# Designing a minibinder against FliS

The target is FliS from Gammaproteobacteria, a chaperone that binds flagellin before its export.

Target sequence: MYNARVKNYQKEALKTRVAGADRYEIIQMLMAGAVEKMVLAKVSIEKRHLEAKAEHISKASAILEALRGCLDFEVGGEVTENLYALYSYMIDRLLDASIQNDPAIIDEVSNLLKEIKSAWDAIPVDVRQQTLNDNGADANVG

The site is mostly helical, with hydrophobic residues such as Leu14, Val18, Met29, Leu40 and Ile63 lying among charged ones such as Glu36, Lys37 and Lys59.

Starting minibinder, 87 residues: MSEIAERALRKIVPLVFDEEFERLDPEEKYEKFLEAYEILRGLSPEDQEEVFEELRKRNPEIADELEQFFIIEEAEDMVFGRRRRRR

Predicted complex (target, then binder):
Amino acid sequence: MYNARVKNYQKEALKTRVAGADRYEIIQMLMAGAVEKMVLAKVSIEKRHLEAKAEHISKASAILEALRGCLDFEVGGEVTENLYALYSYMIDRLLDASIQNDPAIIDEVSNLLKEIKSAWDAIPVDVRQQTLNDNGADANVG
Amino acid sequence: MSEIAERALRKIVPLVFDEEFERLDPEEKYEKFLEAYEILRGLSPEDQEEVFEELRKRNPEIADELEQFFIIEEAEDMVFGRRRRRR
């Protein structure tokens, strides 16, 4: 359960909540969307809906590319470089999954993203605010 | 509740509160939620909230799932711009 801040979002209009989301929250939503697309891709493979599978993988890959593109190398150092390589690996593996129609490869990528998302979700709110204020325009997000 | 919100609710309830909904696989559930999302995104923010308030009264679990679906789709739309929907 989220804190009182999350409850306040539920009481406000949904479109205002998304429009008012900070950069950390948008990244959380994108990670959740990529995981969702991978679940759909696996089901599409099982049902042999290969056009739907390709679409879901393409959308997941586009989200991973956006997450990779949000990394800030000026403040991130080795961690940012490792995340960039990890996202790049995940994008390449999703292509492999699509070519091979192999749901185990989708599981591999999904598990990696869930680990990244778990770490992202664990960042305390006060730390998020200080990072956003200190950087001005961009935080190191991924 | 506004007339627009009421009409939207009448379209959404059969999609997501059908007895068979819990038996749907993820792809089938996705299609139902996507159809509900297209109705919701056409509403004003005030009408959206009225619809979600009524959905929560009926089944808070499904309403929360649809709300999360809506938020995720809107975030993707914000980052990637508007895209053609498959339906």

The binder's helix 5 makes most of the initial contacts, with helix 3 covering the area around target Leu40. All structures and binding outcomes here come from computation, not experiment. Each trial mutates the incumbent, the best binder so far.

## 1. P26K/E27W

Predicted affinity decreases sharply with P26K/E27W, and the starting design remains the incumbent. In helix 3, binder Pro26 rests on target Val43, while Glu27 hydrogen-bonds to target Ser44 and His49 and pairs with Lys47. Tryptophan cannot form that salt bridge, but the variant has no reliable binding mode, so neither mutation can be singled out.

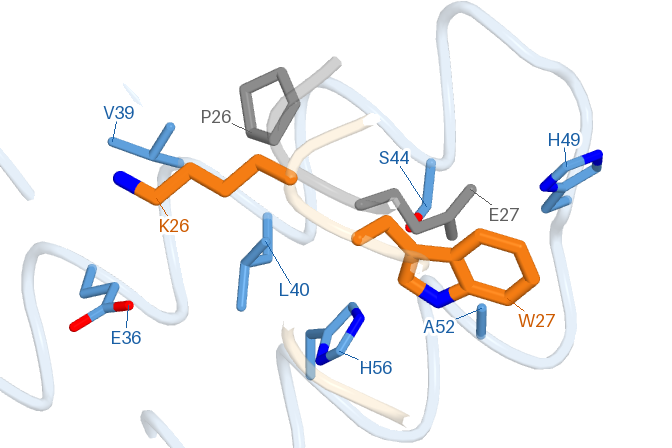
P26K/E27W near target Leu40, Ser44 and His49, with old side chains in gray, new ones in orange and target residues in blue. These views use one predicted model apiece and draw its polar contacts as dashes; the description keeps to bonds found in a majority of the models.

## 2. E49F/E74R

E49F/E74R is computed to be unfavorable and is dropped. In helix 4, binder Phe49 packs against target Gln10, Lys11 and Leu14, which glutamate only grazed. Arg74, in helix 5, keeps the contact with target Val18. Its positive charge may sit poorly near target Lys15; the added packing, at least, does not deliver a gain.

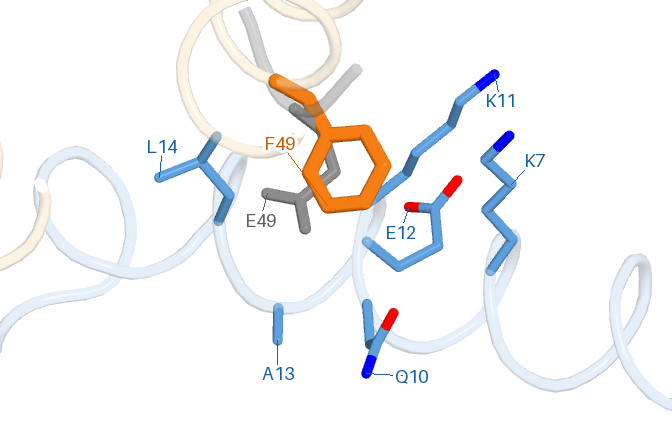
E49F with target Gln10, Lys11 and Leu14.

## 3. E73D/F80M

The pair E73D/F80M is predicted to be severely damaging and is discarded. Binder Glu73 forms a salt bridge with target Lys37, despite nearby Glu36, and Phe80 covers target Ala62, Ile63 and Ala66. The shorter aspartate might not reach the lysine, though the variant's placement is too uncertain to check.

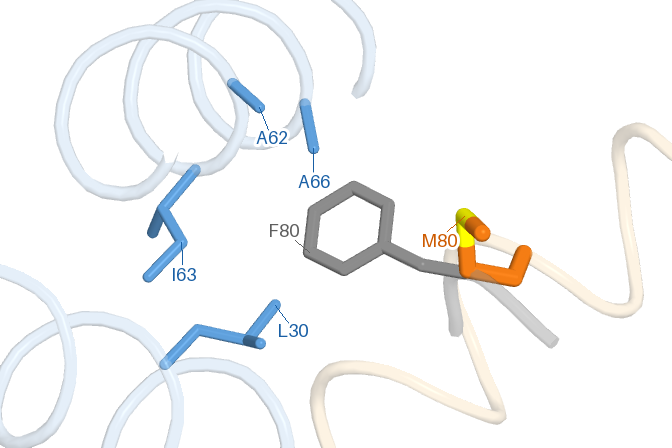
F80M, with the variant laid onto the earlier pose, beside target Ala62, Ile63 and Ala66.

## 4. E28W/A75L

E28W/A75L is expected to reduce affinity, so the incumbent stays. Binder position 28 loses its marginal contact with target Lys47. Position 75 moves from target Met29 to Leu30 as the binder shifts, and Glu74 leaves target Val18. Leucine may be too bulky for the space alanine occupies.

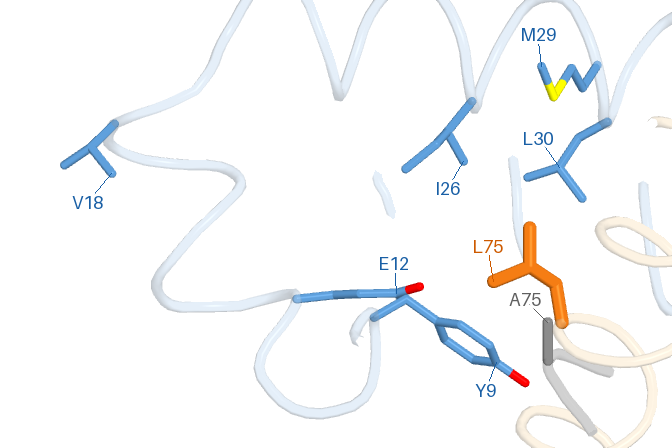
A75L among target Val18, Met29 and Leu30.

## 5. E67L/E74N

With E67L/E74N, predicted affinity falls steeply, and the variant is set aside. Binder Glu67 and Glu74 lie against target Leu14 and Val18, respectively. Asparagine offers less nonpolar chain for such packing, but without a dependable model of the complex the cause stays open.

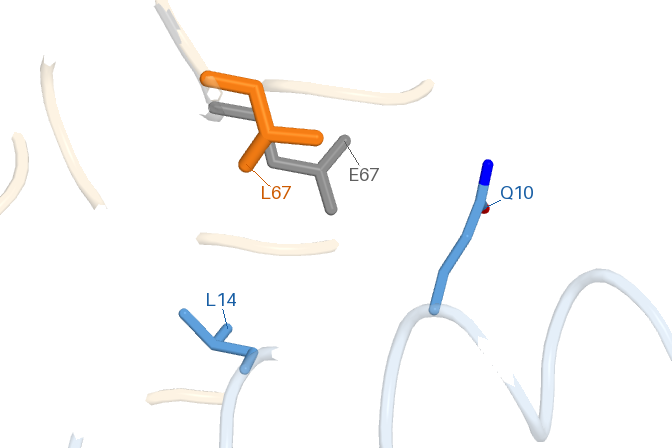
E67L beside target Gln10 and Leu14.

## 6. D25G/E49R

D25G/E49R is predicted to be deleterious and is not kept. Glycine removes the salt bridge from binder loop residue Asp25 to target Lys47, and binder Glu27 loses its bridge to the same lysine. Arg49 finds no stable partner. The lost charge pairs plausibly account for the decline.

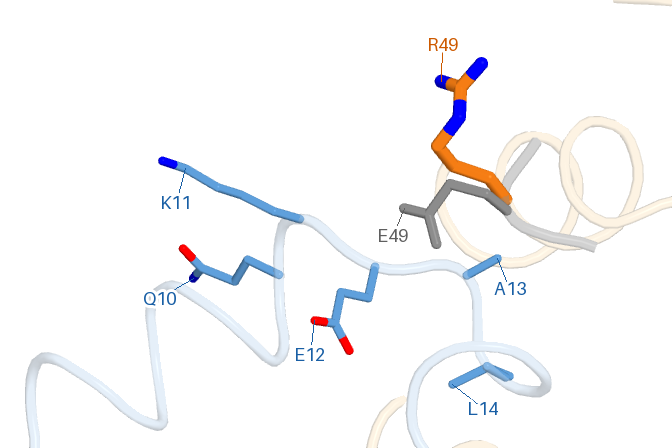
E49R near target Gln10, Lys11 and Leu14.

## 7. E73W/E76M

E73W/E76M is computed to be strongly unfavorable, leaving the incumbent in place. Both binder glutamates pair with target Lys37, and Glu76 also touches target Ile63. No convincing pose emerges once they are replaced. As in trial 3, Glu73 is altered, which suggests that it matters without isolating it.

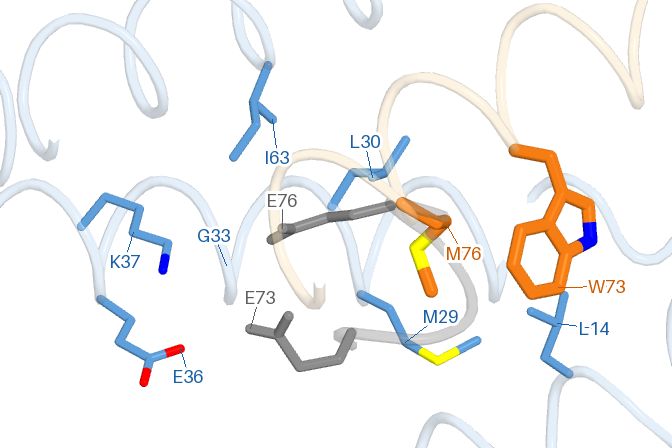
E73W/E76M around target Glu36, Lys37 and Ile63.

## 8. F52V/E67M

Predicted affinity decreases for F52V/E67M, which is dropped. Binder Phe52 and Glu67 both pack against target Leu14. The smaller Val52 makes no lasting contact, and Met67 only brushes target Arg17. Uncovering the hydrophobic Leu14 is a likely cost.

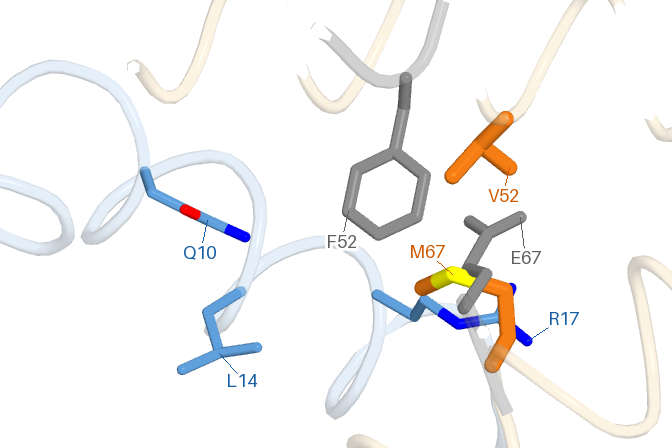
F52V/E67M with target Leu14 and Arg17.

## 9. P45H/R56K

P45H/R56K is predicted to be neutral, and the incumbent is retained. In helix 4, binder His45 settles against target Lys15, which proline hardly reached, while position 56 gives up a faint contact with target Gln10. Binder Glu28 gains a salt bridge to target Lys47. These peripheral changes seem to count for little.

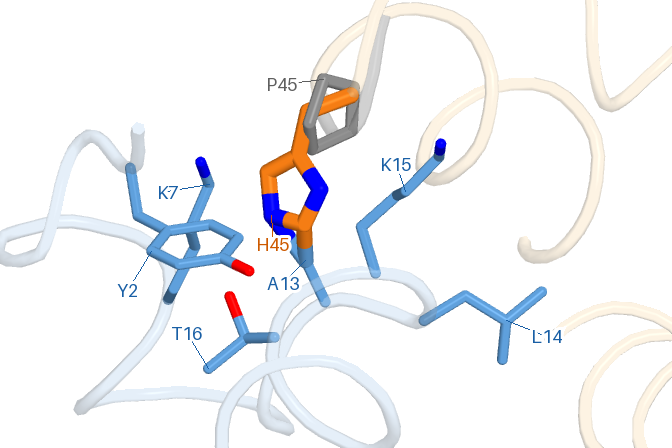
P45H near target Ala13, Leu14 and Lys15.

## 10. E28Q/E67L

E28Q/E67L is expected to reduce affinity and is rejected. Binder Gln28 still skims target Lys47, and Leu67 still meets target Leu14, so the contacts do not explain the loss. Because Leu67 permits a defined pose here, the collapse in trial 5 probably involves Asn74.

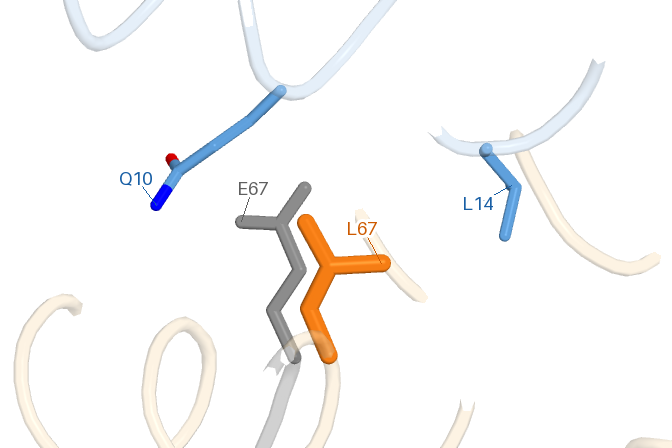
E67L next to target Gln10 and Leu14.

## 11. E74L/M78Y

The combination E74L/M78Y is computed to be unfavorable and is not carried forward. Binder Leu74 adds target Leu14 to its Val18 contact, and Tyr78 touches target Val18 as methionine does. Nothing obvious in these contacts accounts for the result.

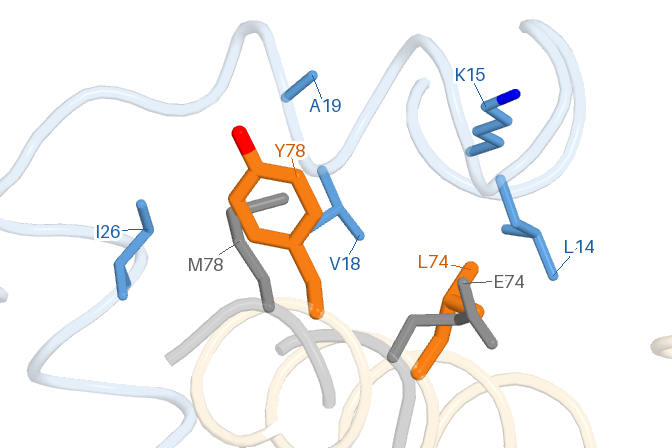
E74L/M78Y around target Leu14, Val18 and Ala19.

## 12. I71M/I72R

Predicted affinity increases with I71M/I72R, which becomes the incumbent. Binder Met71 keeps isoleucine's contacts with target Arg17, Val18 and Met29 and also reaches Leu14. Arg72 stays on target Ala32 and adds a salt bridge to Glu36. Binder Phe70 and Glu74 now meet target Lys15 too. Longer, unbranched side chains may fit this stretch better, although the two effects cannot be separated.

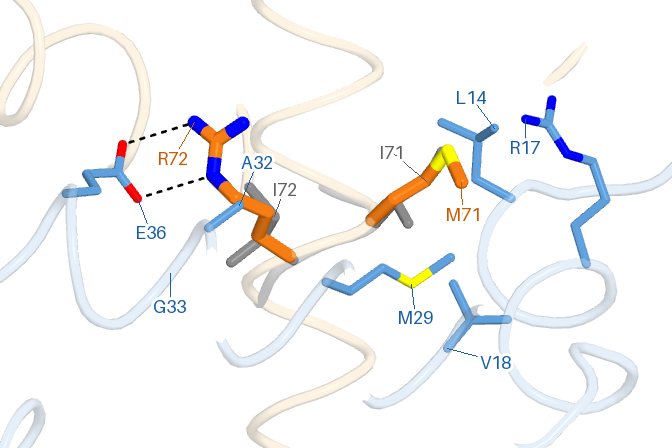
I71M/I72R with target Leu14, Val18, Met29, Ala32 and Glu36.

## 13. E74Y/E76Q

E74Y/E76Q is predicted to be beneficial and is adopted. Binder Tyr74 takes over the contacts with target Lys15 and Val18, where a flat ring suits the nonpolar parts of both. Gln76 keeps target Ile63 but gives up the bridge to Lys37, so that charge pair appears dispensable. Binder Gln48 also gains hydrogen bonds to the target backbone at Leu14 and Lys15, which may contribute.

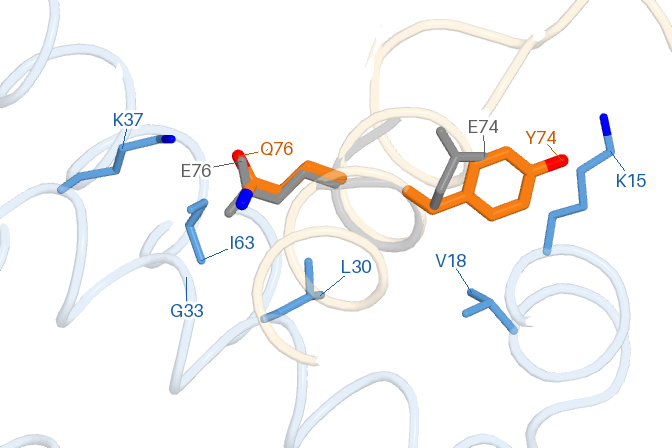
E74Y/E76Q with target Lys15, Val18, Lys37 and Ile63.

## 14. E49D/F52M

E49D/F52M is predicted to be tolerated, with no clear gain, so the incumbent stands. Binder Asp49 turns a glancing contact with target Ala13 into packing and a hydrogen bond to its backbone. Met52 preserves the contact with target Leu14 that valine lost in trial 8, though binder Met71 slips off that leucine. Gains and losses may cancel.

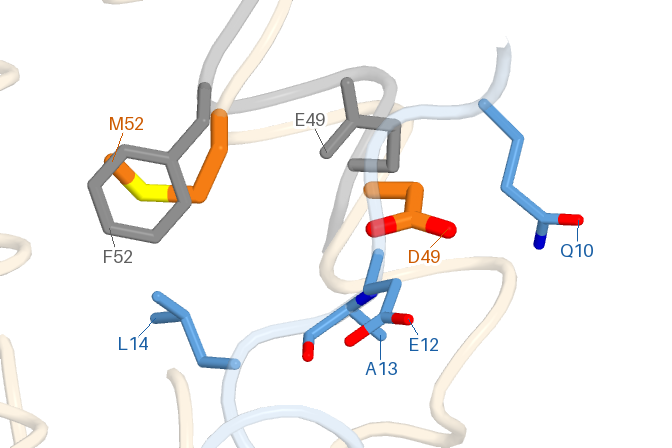
E49D/F52M beside target Ala13 and Leu14.

## 15. E28M/Q68I

For E28M/Q68I, predicted affinity decreases, and the variant is discarded. Binder position 28 loses its slight contact with target Lys47, and position 68 engages the target neither before nor after. The harm may be indirect: binder Met71 leaves target Met29, and Arg72 loses target Gly33 and its bridge to Glu36.

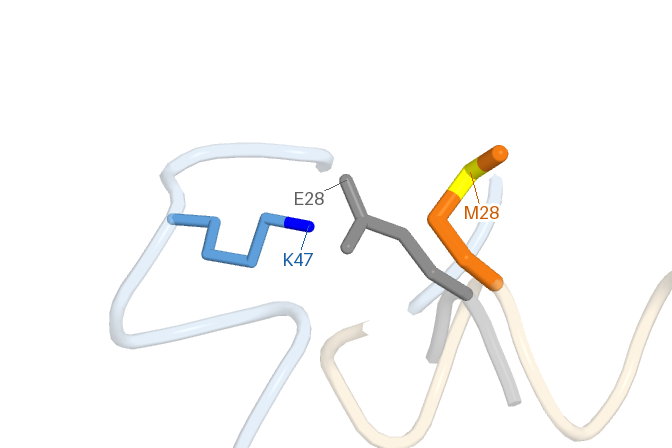
E28M near target Lys47.

## 16. R72M/Y74F

R72M/Y74F leaves predicted affinity essentially unchanged and is not adopted. Binder Met72 keeps target Ala32 and Gly33 and packs against Glu36 in place of the salt bridge. Phe74 meets target Lys15 and Val18 just as tyrosine does. This suggests that reach at 72 and the ring at 74 matter more than the charge or the hydroxyl.

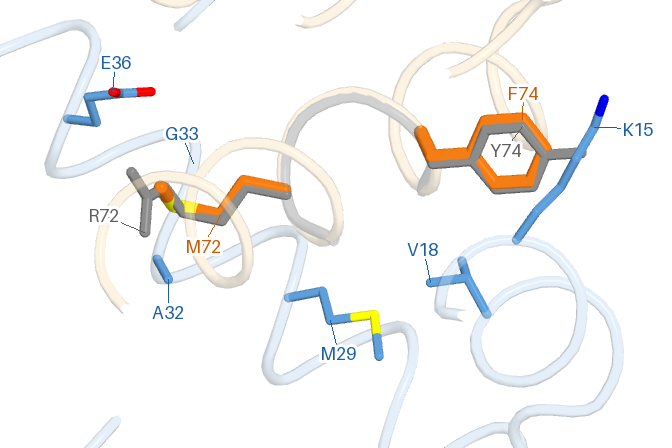
R72M/Y74F with target Lys15, Val18, Ala32, Gly33 and Glu36.

## 17. Y30L/F80L

Y30L/F80L is predicted to be advantageous and becomes the incumbent. Binder Tyr30 hydrogen-bonds to target Lys37 and touches Leu40 and His56, whereas Leu30 packs against target Glu36, Val39 and Leu40. Binder Leu80 keeps target Ala62 and Ile63 and trades Ala66 for Lys59.

The pose shifts, bringing binder Glu31 onto target Leu40 and Val43 while binder Asp25 and Pro26 lose target Lys47 and Val43. The two smaller side chains may together let the helices seat more closely.

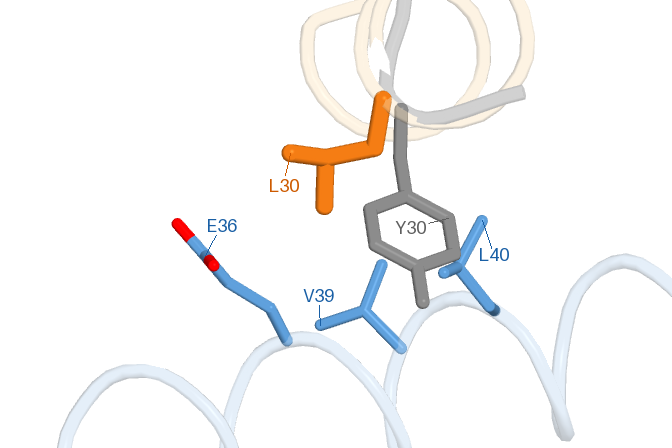
Y30L, with the old binder laid onto the new pose, beside target Glu36, Val39 and Leu40.

## 18. F52Y/E67M

F52Y/E67M is predicted to be neutral, so the incumbent holds. Binder Tyr52 leaves target Leu14 and only grazes Arg17, while Met67 packs against both. Binder Leu40 and Tyr74 gain target Leu14 as Met71 loses it. Unlike in trial 8, other residues take over covering this leucine, perhaps explaining the even result.

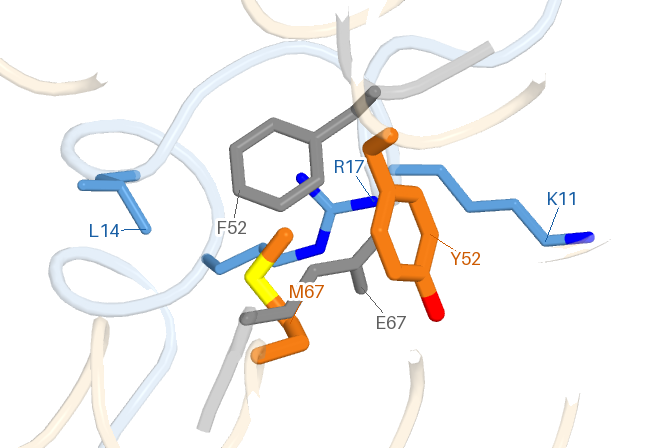
F52Y/E67M with target Lys11, Leu14 and Arg17.

## What FliS wants from a binder

The best design comes from trial 17 and carries Y30L/I71M/I72R/E74Y/E76Q/F80L. Its modelled interface is confident, and its predicted affinity is far above that of the start.

Final sequence: MSEIAERALRKIVPLVFDEEFERLDPEEKLEKFLEAYEILRGLSPEDQEEVFEELRKRNPEIADELEQFFMREYAQDMVLGRRRRRR

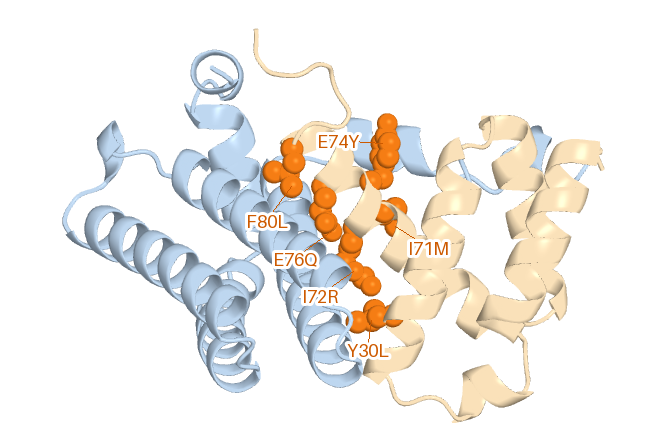
The final complex, with the target pale blue, the binder pale orange and side chains that differ from the start as orange spheres.

The predictions favor broad nonpolar coverage of target Leu14, Lys15 and Val18, supplied by binder Phe52, Phe70, Met71, Met78 and an aromatic ring at 74. Further along helix 5, they favor a long side chain at 72, arginine or methionine, across target Ala32 and Glu36, and a small alanine at 75 against target Met29. Binder Glu73 is best left paired with target Lys37, while neutral glutamine suffices at 76. Leucines at binder positions 30 and 80 suit the target's Val39/Leu40 and Ala62/Ile63 patches.

Since every mutation comes paired, the cautions are inferences. The predictions argue against replacing binder Glu73 or Glu28, enlarging Ala75, shrinking position 52 to valine, or putting asparagine, arginine or leucine at 74. Extra contacts at the rim, from binder positions 45 and 49, bring no predicted gain in the pairs tried.